Antibody mutations against a zinc-binding protein

The target was a zinc-binding protein from an Actinomycetes bacterium.

Target sequence, possibly one domain of the protein: MIGVMPCSGACNVGQMSTKAVVESIRRRPGEIGFVCALGLPLQIPGIVKKAHENYTHHIAVNGCSVACATKALQSVGIEPEASLLVTEAICYEKNGDLTDETRLPELVDRVLAEVDAVATRRS

Starting antibody Fv, numbered sequentially along each chain: VH: QVQLQQPGAELVKPGASVKMSCKASGYTSPINLMTWVKQRPGQGLEWIGDIMTRTGTTNYNEKFKSKATLTVDTSSSTAYMQLRSLTSEDSAVYYCARIDYPRDPSEPKEEYWGQGTSVTVSS VL: DIVLTQSPVSLAVSLGQRATISCRASESISDDNKGRFYWYQQKPGQAPKLLIYRISELASGIPARFSGSGSRTDFTLTIHPVEADDVATYYCQQSDEDYTTFGGGTKLEIK

Computed backbone of the complex, before any changes:
């Protein structure tokens, strides 16, 4: 099972990253899990254990170049096999409109493509 | 290889408190936690709680929140559990276990168990 | 909290035969937590030892005669062939973000 961590940031691309991960889980039941964005840097033991024990691979979906999702995984000793940056992945600018879902379907496709790439990379 | 040393036995009076140690030695992963487990004579295992050894962040079984306190001393690689207001129901073997996570999450976790501390509450 | 109910409470199996131990969860184990279902072995006077993680994956150094299976509420540990070294109590365990729960245990003896 692949763990995917979104950025839960206060911007359009941060919110789209969360929505895209949730949609990816719905389209690939049993293949993708949601990694808790707050519990990892807080080092909540049950969440740290789940991140390490439930997933064999990790993907970060960062809203912007601050790369919070990647840094959160790294804070508990997990190096994601892939780190997406939403602004680059869908060629779309960060803004403060939390309801802006422009190009969300494209982002979902990019997340799923990365999931597929990670699943086939280790042969 | 990690080794965990626990005191073998503690004899205590009803109403008192006891604080027991779990000292780690040997090479350790930078991301690890301690878990504590109770086993009454002839009975099964009960999870008490976890503690992140680096930060001291805890998760408790609700049943044990008022009974047990987990702490760590990072300078001595020692975890502690204090049991308060002891009754005969607290007479049990108490295990500590250390869980070490590899940097490659596709590899299994490593678990190391102490031999247990036998607590006897005698009137 | 999820309650894990193991059956049988004890069993006796002849050497070389199959032992089957069941663990039933009071609620369905979600896909998001299925990687946190485990089997442990505890020999008399010893600490527990991890046998199986992620429902069906063998821990390091565990022989292939141990196997795990199941989903949702019904999980099984199978030992085939049973050897004398397998005399122990076996526990299922599951965890989520908030808590960890063990089953009540199943004692295996040689007939």

Every structure and every change in binding described here was predicted, not measured.

In round 1, with the starting design as the baseline, light-chain R36L raised predicted affinity for the target. In CDR-L1, the arginine had hydrogen-bonded to the backbone of target G46 and leaned on K50, but its positive charge lay close to that of target K49. Leucine gave up the hydrogen bond and rested against target K50, E53 and N54. Removing the repulsion probably helped, even though heavy-chain D50 lost its salt bridge to target K49. This design became the running best.

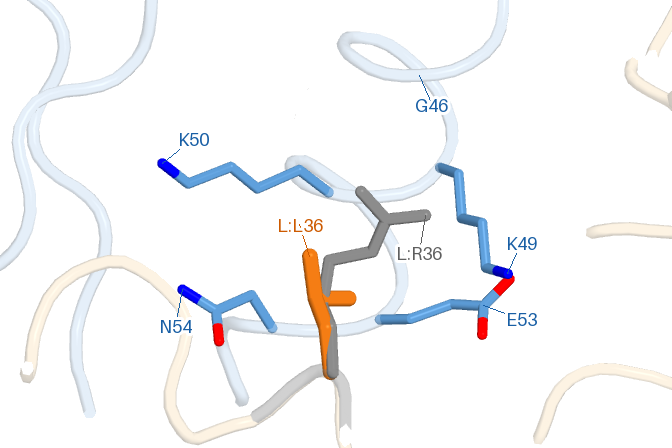
Light-chain R36L near target G46, K49, K50, E53 and N54, with the old side chain gray, the new one orange and target residues blue. Only one of the repeated predictions is pictured each time, with dashes for its possible hydrogen bonds; a bond that most other predictions lack is treated as absent in the text.

In round 2, heavy-chain D50P produced predicted binding equivalent to that of the running best. Proline sat against target P45, as the CDR-H2 aspartate had. With its salt bridge already gone, the aspartate apparently had little use for its charge. The mutation was not kept.

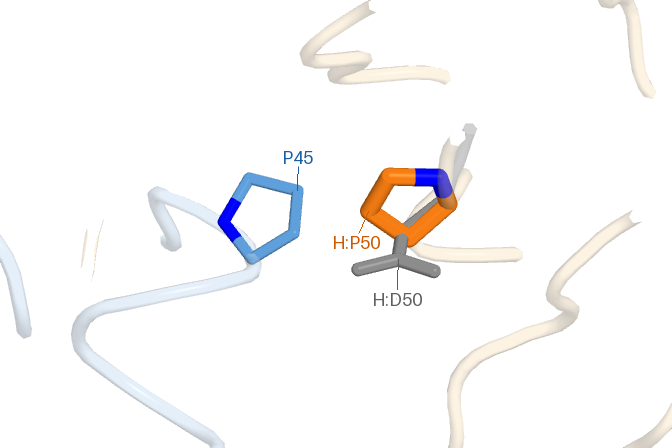
Heavy-chain D50P beside target P45.

In round 3, heavy-chain R103K was predicted to leave binding unchanged. Arginine and lysine alike only grazed target G77 from CDR-H3, so this exchange of positive side chains had little to disturb. The running best stood.

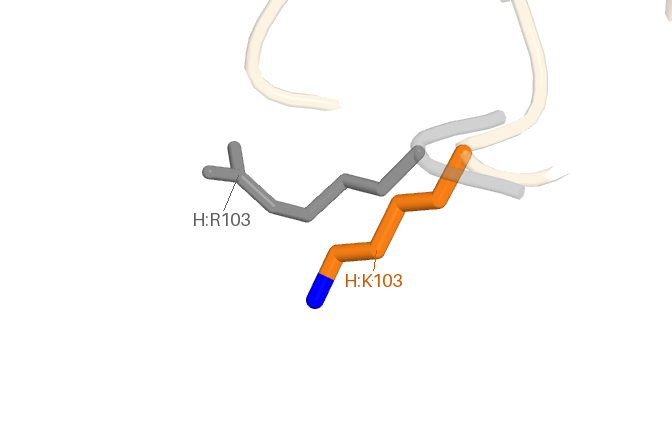
Heavy-chain R103K, with no target residue near enough to draw.

In round 4, heavy-chain P102A with light-chain G35P lowered predicted affinity relative to the running best. Heavy-chain position 102 stayed marginal, brushing target H52 instead of G77. Light-chain G35 had made a backbone hydrogen bond to target N54, whereas proline found no lasting contact, and nearby light-chain D32 lost its backbone bonds to target K50 and N54. Proline restricts the backbone and lacks an amide hydrogen, so it may have distorted CDR-L1, though the pairing left the cause uncertain. Both were discarded.

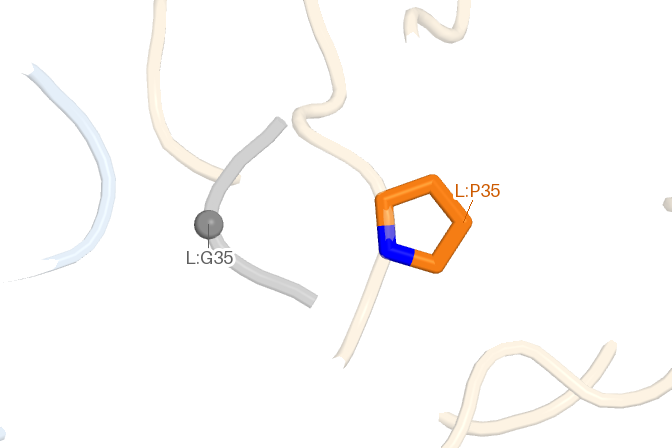
Light-chain G35P, with the old binder overlaid on the new pose and no target residue near enough to draw.

In round 5, heavy-chain R54K gave about the same predicted binding as the running best. The CDR-H2 arginine had only skimmed target Q43 and S75, and lysine skimmed Q43 alone. Neither long, positive side chain seemed to find a firm partner, and the mutation was left behind.

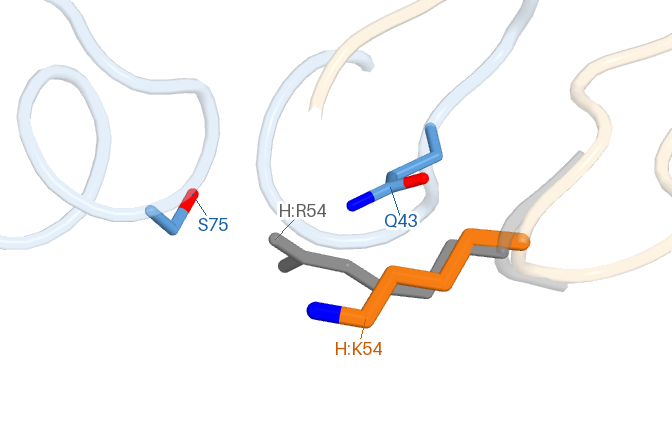
Heavy-chain R54K near target Q43 and S75.

In round 6, heavy-chain L33V/Y101T was predicted to weaken binding. In CDR-H1, valine settled against target P45 and V48, where leucine had made only glancing contact with P45 and K49. In CDR-H3, tyrosine had lain against target H52 and E53 and hydrogen-bonded to E53, while the much shorter threonine scarcely reached H52. Losing the ring and its far-reaching hydroxyl was the likelier cost, but this round could not separate the mutations. Neither was kept.

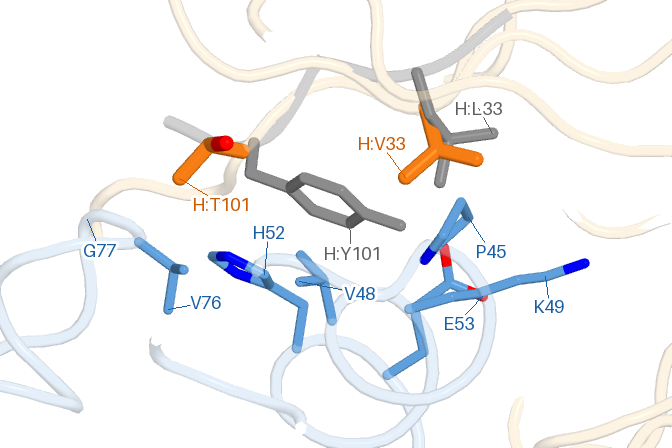
Heavy-chain L33V/Y101T with target P45, V48, K49, H52, E53, V76 and G77.

In round 7, heavy-chain T57F held predicted affinity at the level of the running best. The CDR-H2 threonine had rested on target Q43, I44 and P45. Phenylalanine shifted to the hydrophobic L42 and I44, and heavy-chain N59 gained a hydrogen bond to the backbone of target G46. The ring fitted, but it seemed merely to trade one patch of contact for another, and it was not adopted.

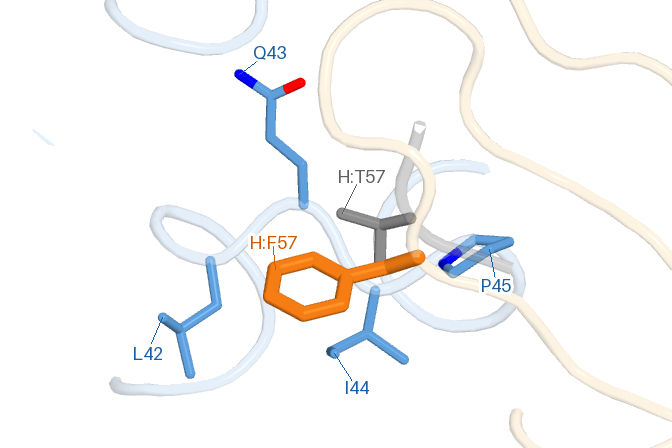
Heavy-chain T57F beside target L42, Q43, I44 and P45.

In round 8, light-chain G35L/L36F produced far looser predicted binding than the running best. Leucine at position 35 lost the glycine's backbone hydrogen bond to target N54. Phenylalanine at position 36 lay against target K49, K50 and N54, giving up the contact with E53. Light-chain D32 and K34 also lost hydrogen bonds, to target K50 and G30 respectively. The added bulk may have unseated CDR-L1, although neither mutation could be blamed alone. Both were dropped.

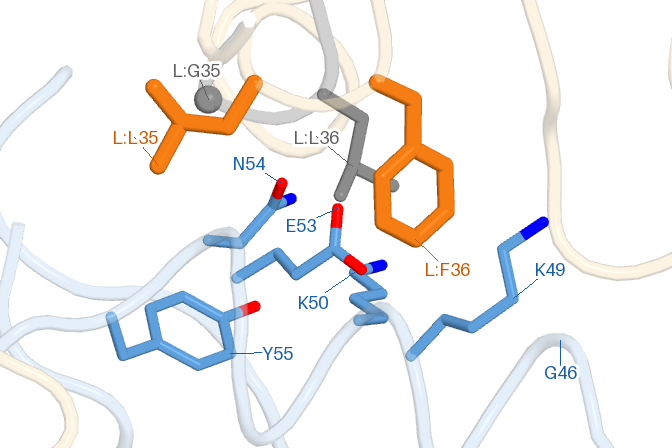
Light-chain G35L/L36F with target G46, K49, K50, E53, N54 and Y55.

In round 9, heavy-chain T57N/K109S with light-chain K34R was predicted to make little difference to binding. Asparagine hydrogen-bonded to the backbone of target L42 and still touched I44. Serine in CDR-H3 gave up the lysine's salt bridge to target E53, while the light-chain arginine preserved the hydrogen bond to the backbone of target G30. A gain and a loss may have cancelled, or each may have mattered little. The running best was unchanged.

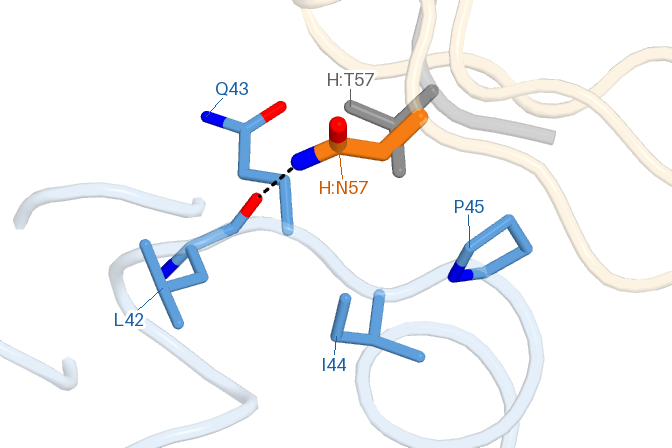
Heavy-chain T57N near target L42, Q43, I44 and P45.

In round 10, light-chain D32R/N33R/E97Q reduced predicted affinity against the running best. Arginine at position 32 lost the backbone hydrogen bonds to target K50 and N54, and arginine at position 33 lost the asparagine's hydrogen bond to K50. In CDR-L3, glutamine gave up the glutamate's salt bridge to target K50 and its contact with I47. Together they made the binder more positive opposite a lysine and stripped that lysine of partners, a plausible reason for the decline. None was carried forward.

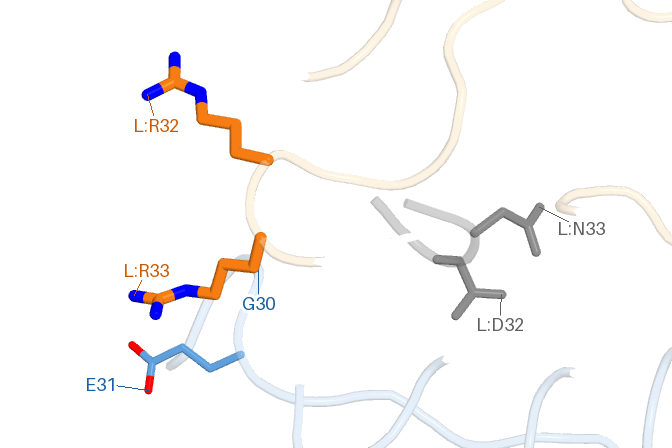
Light-chain D32R/N33R near target G30 and E31, with the old binder overlaid on the new pose.

In round 11, heavy-chain D50N matched the running best in predicted binding. The neutral asparagine made only faint contact with target P45, on which the aspartate had rested. Like the proline earlier, it suggested that this position did not need a negative charge. Aspartate stayed.

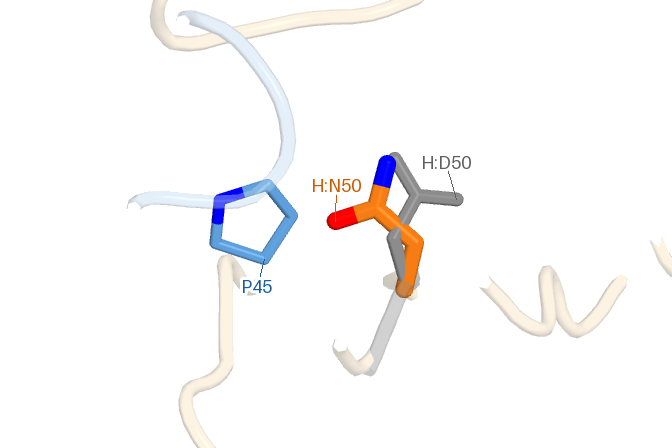
Heavy-chain D50N beside target P45.

In round 12, heavy-chain M52L with light-chain D31E was predicted to leave binding about where it was. In CDR-H2, leucine kept the methionine's contacts with target Q43 and V48 but lost P45. In CDR-L1, glutamate merely brushed target M1 and G30, whereas aspartate had sat against G30. Both swaps preserved the character of the side chain, which may explain their small combined effect. Neither was retained.

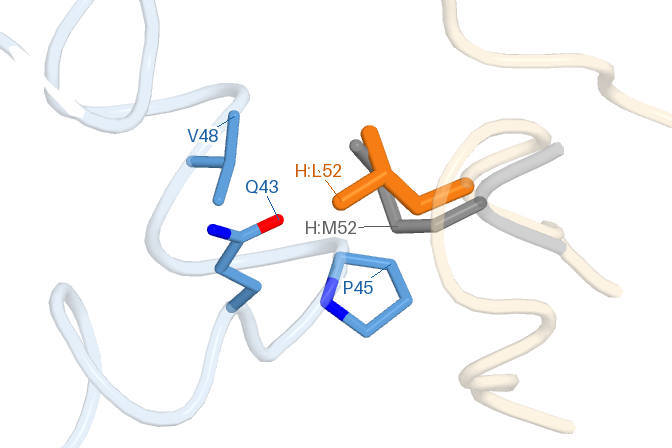
Heavy-chain M52L with target Q43, P45 and V48.

In round 13, heavy-chain Y101I lowered predicted affinity from that of the running best. Isoleucine still lay against target H52, but both the packing and the hydrogen bond with E53 disappeared. This mutation came alone, so the tyrosine itself mattered. Read alongside round 6, it suggested that neither a short polar side chain nor a purely hydrophobic one could replace a ring tipped with a hydroxyl. Tyrosine remained.

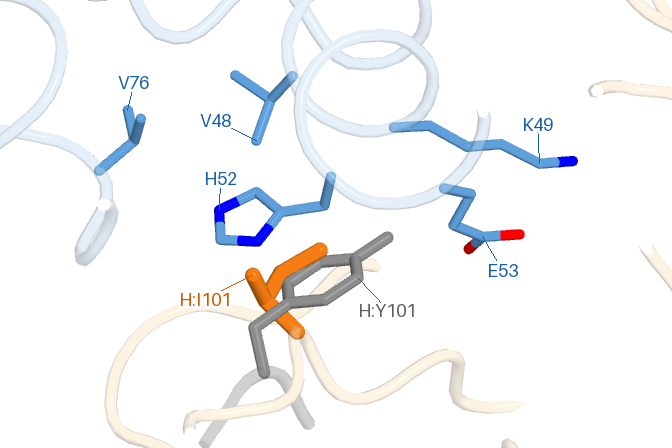
Heavy-chain Y101I with target V48, K49, H52, E53 and V76.

In round 14, light-chain G35S gave looser predicted binding than the running best. Even this small side chain cost the backbone hydrogen bond to target N54, and light-chain N33 and K34 lost their bonds to target K50 and G30. Proline, leucine and serine had now all broken the same link to N54. The loop probably needed a backbone shape or a close approach that only glycine allowed, and glycine stayed.

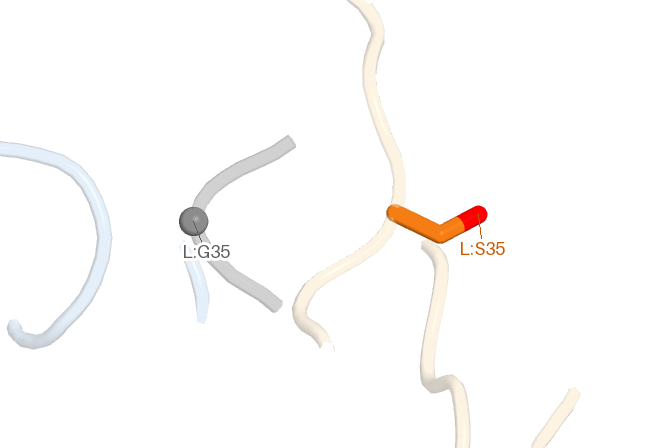
Light-chain G35S, with the old binder overlaid on the new pose and no target residue near enough to draw.

In round 15, heavy-chain R54Q/T57N was predicted to strengthen binding. Glutamine hydrogen-bonded to target Q43, which arginine had only grazed. Asparagine exchanged the threonine's packing on target Q43, I44 and P45 for a hydrogen bond to the backbone of L42, and heavy-chain N59 bonded to the backbone of target G46. Neutral amides, which both donate and accept hydrogen bonds, seemed well suited to this target loop. T57N had brought no net gain with different partners in round 9, but neither mutation was tested alone, so the credit belonged to the pair. This design became the running best.

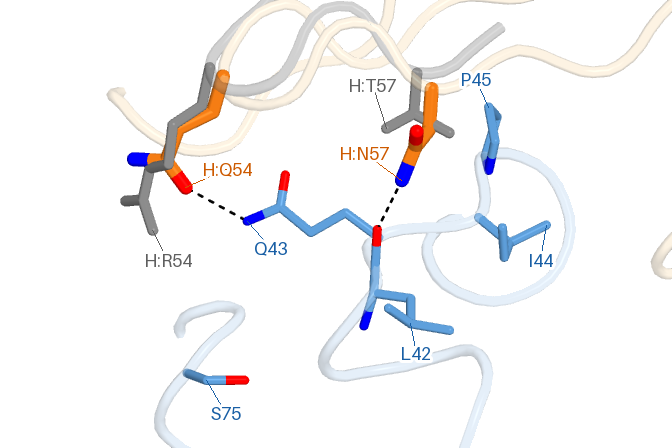
Heavy-chain R54Q/T57N with target L42, Q43, I44, P45 and S75.

In round 16, heavy-chain P102K/D104N with light-chain D32Q raised predicted affinity above that of the running best. In CDR-H3, lysine only grazed target G77, and position 104 stayed clear of the target. The light-chain glutamine gave up a salt bridge that the aspartate had been making with target K50, but kept the backbone hydrogen bonds to K50 and N54. It also reached a target strand, lying against G33 and hydrogen-bonding to the backbone of I32 and F34. That reach was the most visible explanation, although a contribution from the heavy-chain mutations could not be excluded. All were kept.

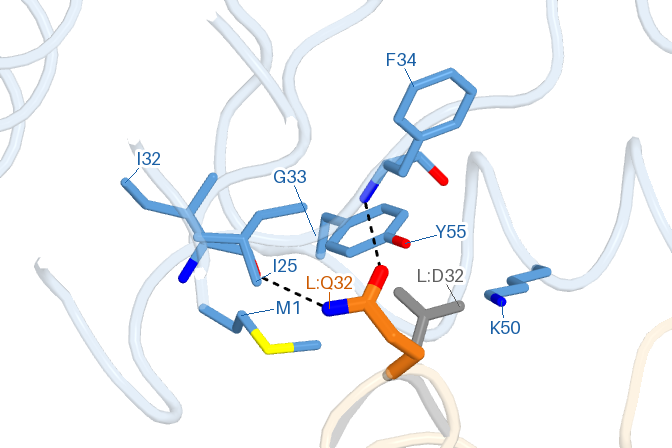
Light-chain D32Q with target M1, I25, I32, G33, F34, K50 and Y55.

The best design overall thus carried heavy-chain R54Q/T57N/P102K/D104N and light-chain D32Q/R36L. Its interface was modelled with confidence, and it was predicted to bind far better than the starting design.

Final sequence: VH: QVQLQQPGAELVKPGASVKMSCKASGYTSPINLMTWVKQRPGQGLEWIGDIMTQTGNTNYNEKFKSKATLTVDTSSSTAYMQLRSLTSEDSAVYYCARIDYKRNPSEPKEEYWGQGTSVTVSS VL: DIVLTQSPVSLAVSLGQRATISCRASESISDQNKGLFYWYQQKPGQAPKLLIYRISELASGIPARFSGSGSRTDFTLTIHPVEADDVATYYCQQSDEDYTTFGGGTKLEIK

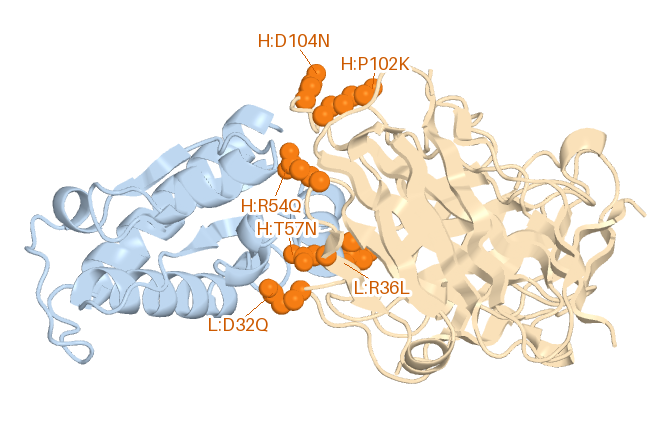
The final complex, with the target pale blue, the binder pale orange and side chains that differ from the start shown as orange spheres.

The predictions favored a binder that gripped the target helix from P45 to N54. In the light chain, that meant glycine at position 35 for the backbone bond to target N54, and leucine at position 36 against K50, E53 and N54. Light-chain N33 and E97 supplied polar and acidic partners for target K50, while Q32 extended the hydrogen bonding to the neighboring strand. In the heavy chain, they favored tyrosine at position 101, covering target H52 and bonding to E53, and the neutral amides Q54 and N57 together against target Q43 and L42.

Heavy-chain positions 50 and 103 tolerated the substitutions tried, with no predicted gain. The predictions argued against adding positive charge near target K49 and K50, replacing light-chain G35, crowding light-chain positions 35 and 36 with bulkier residues, or trading heavy-chain Y101 for a side chain unable to reach target E53.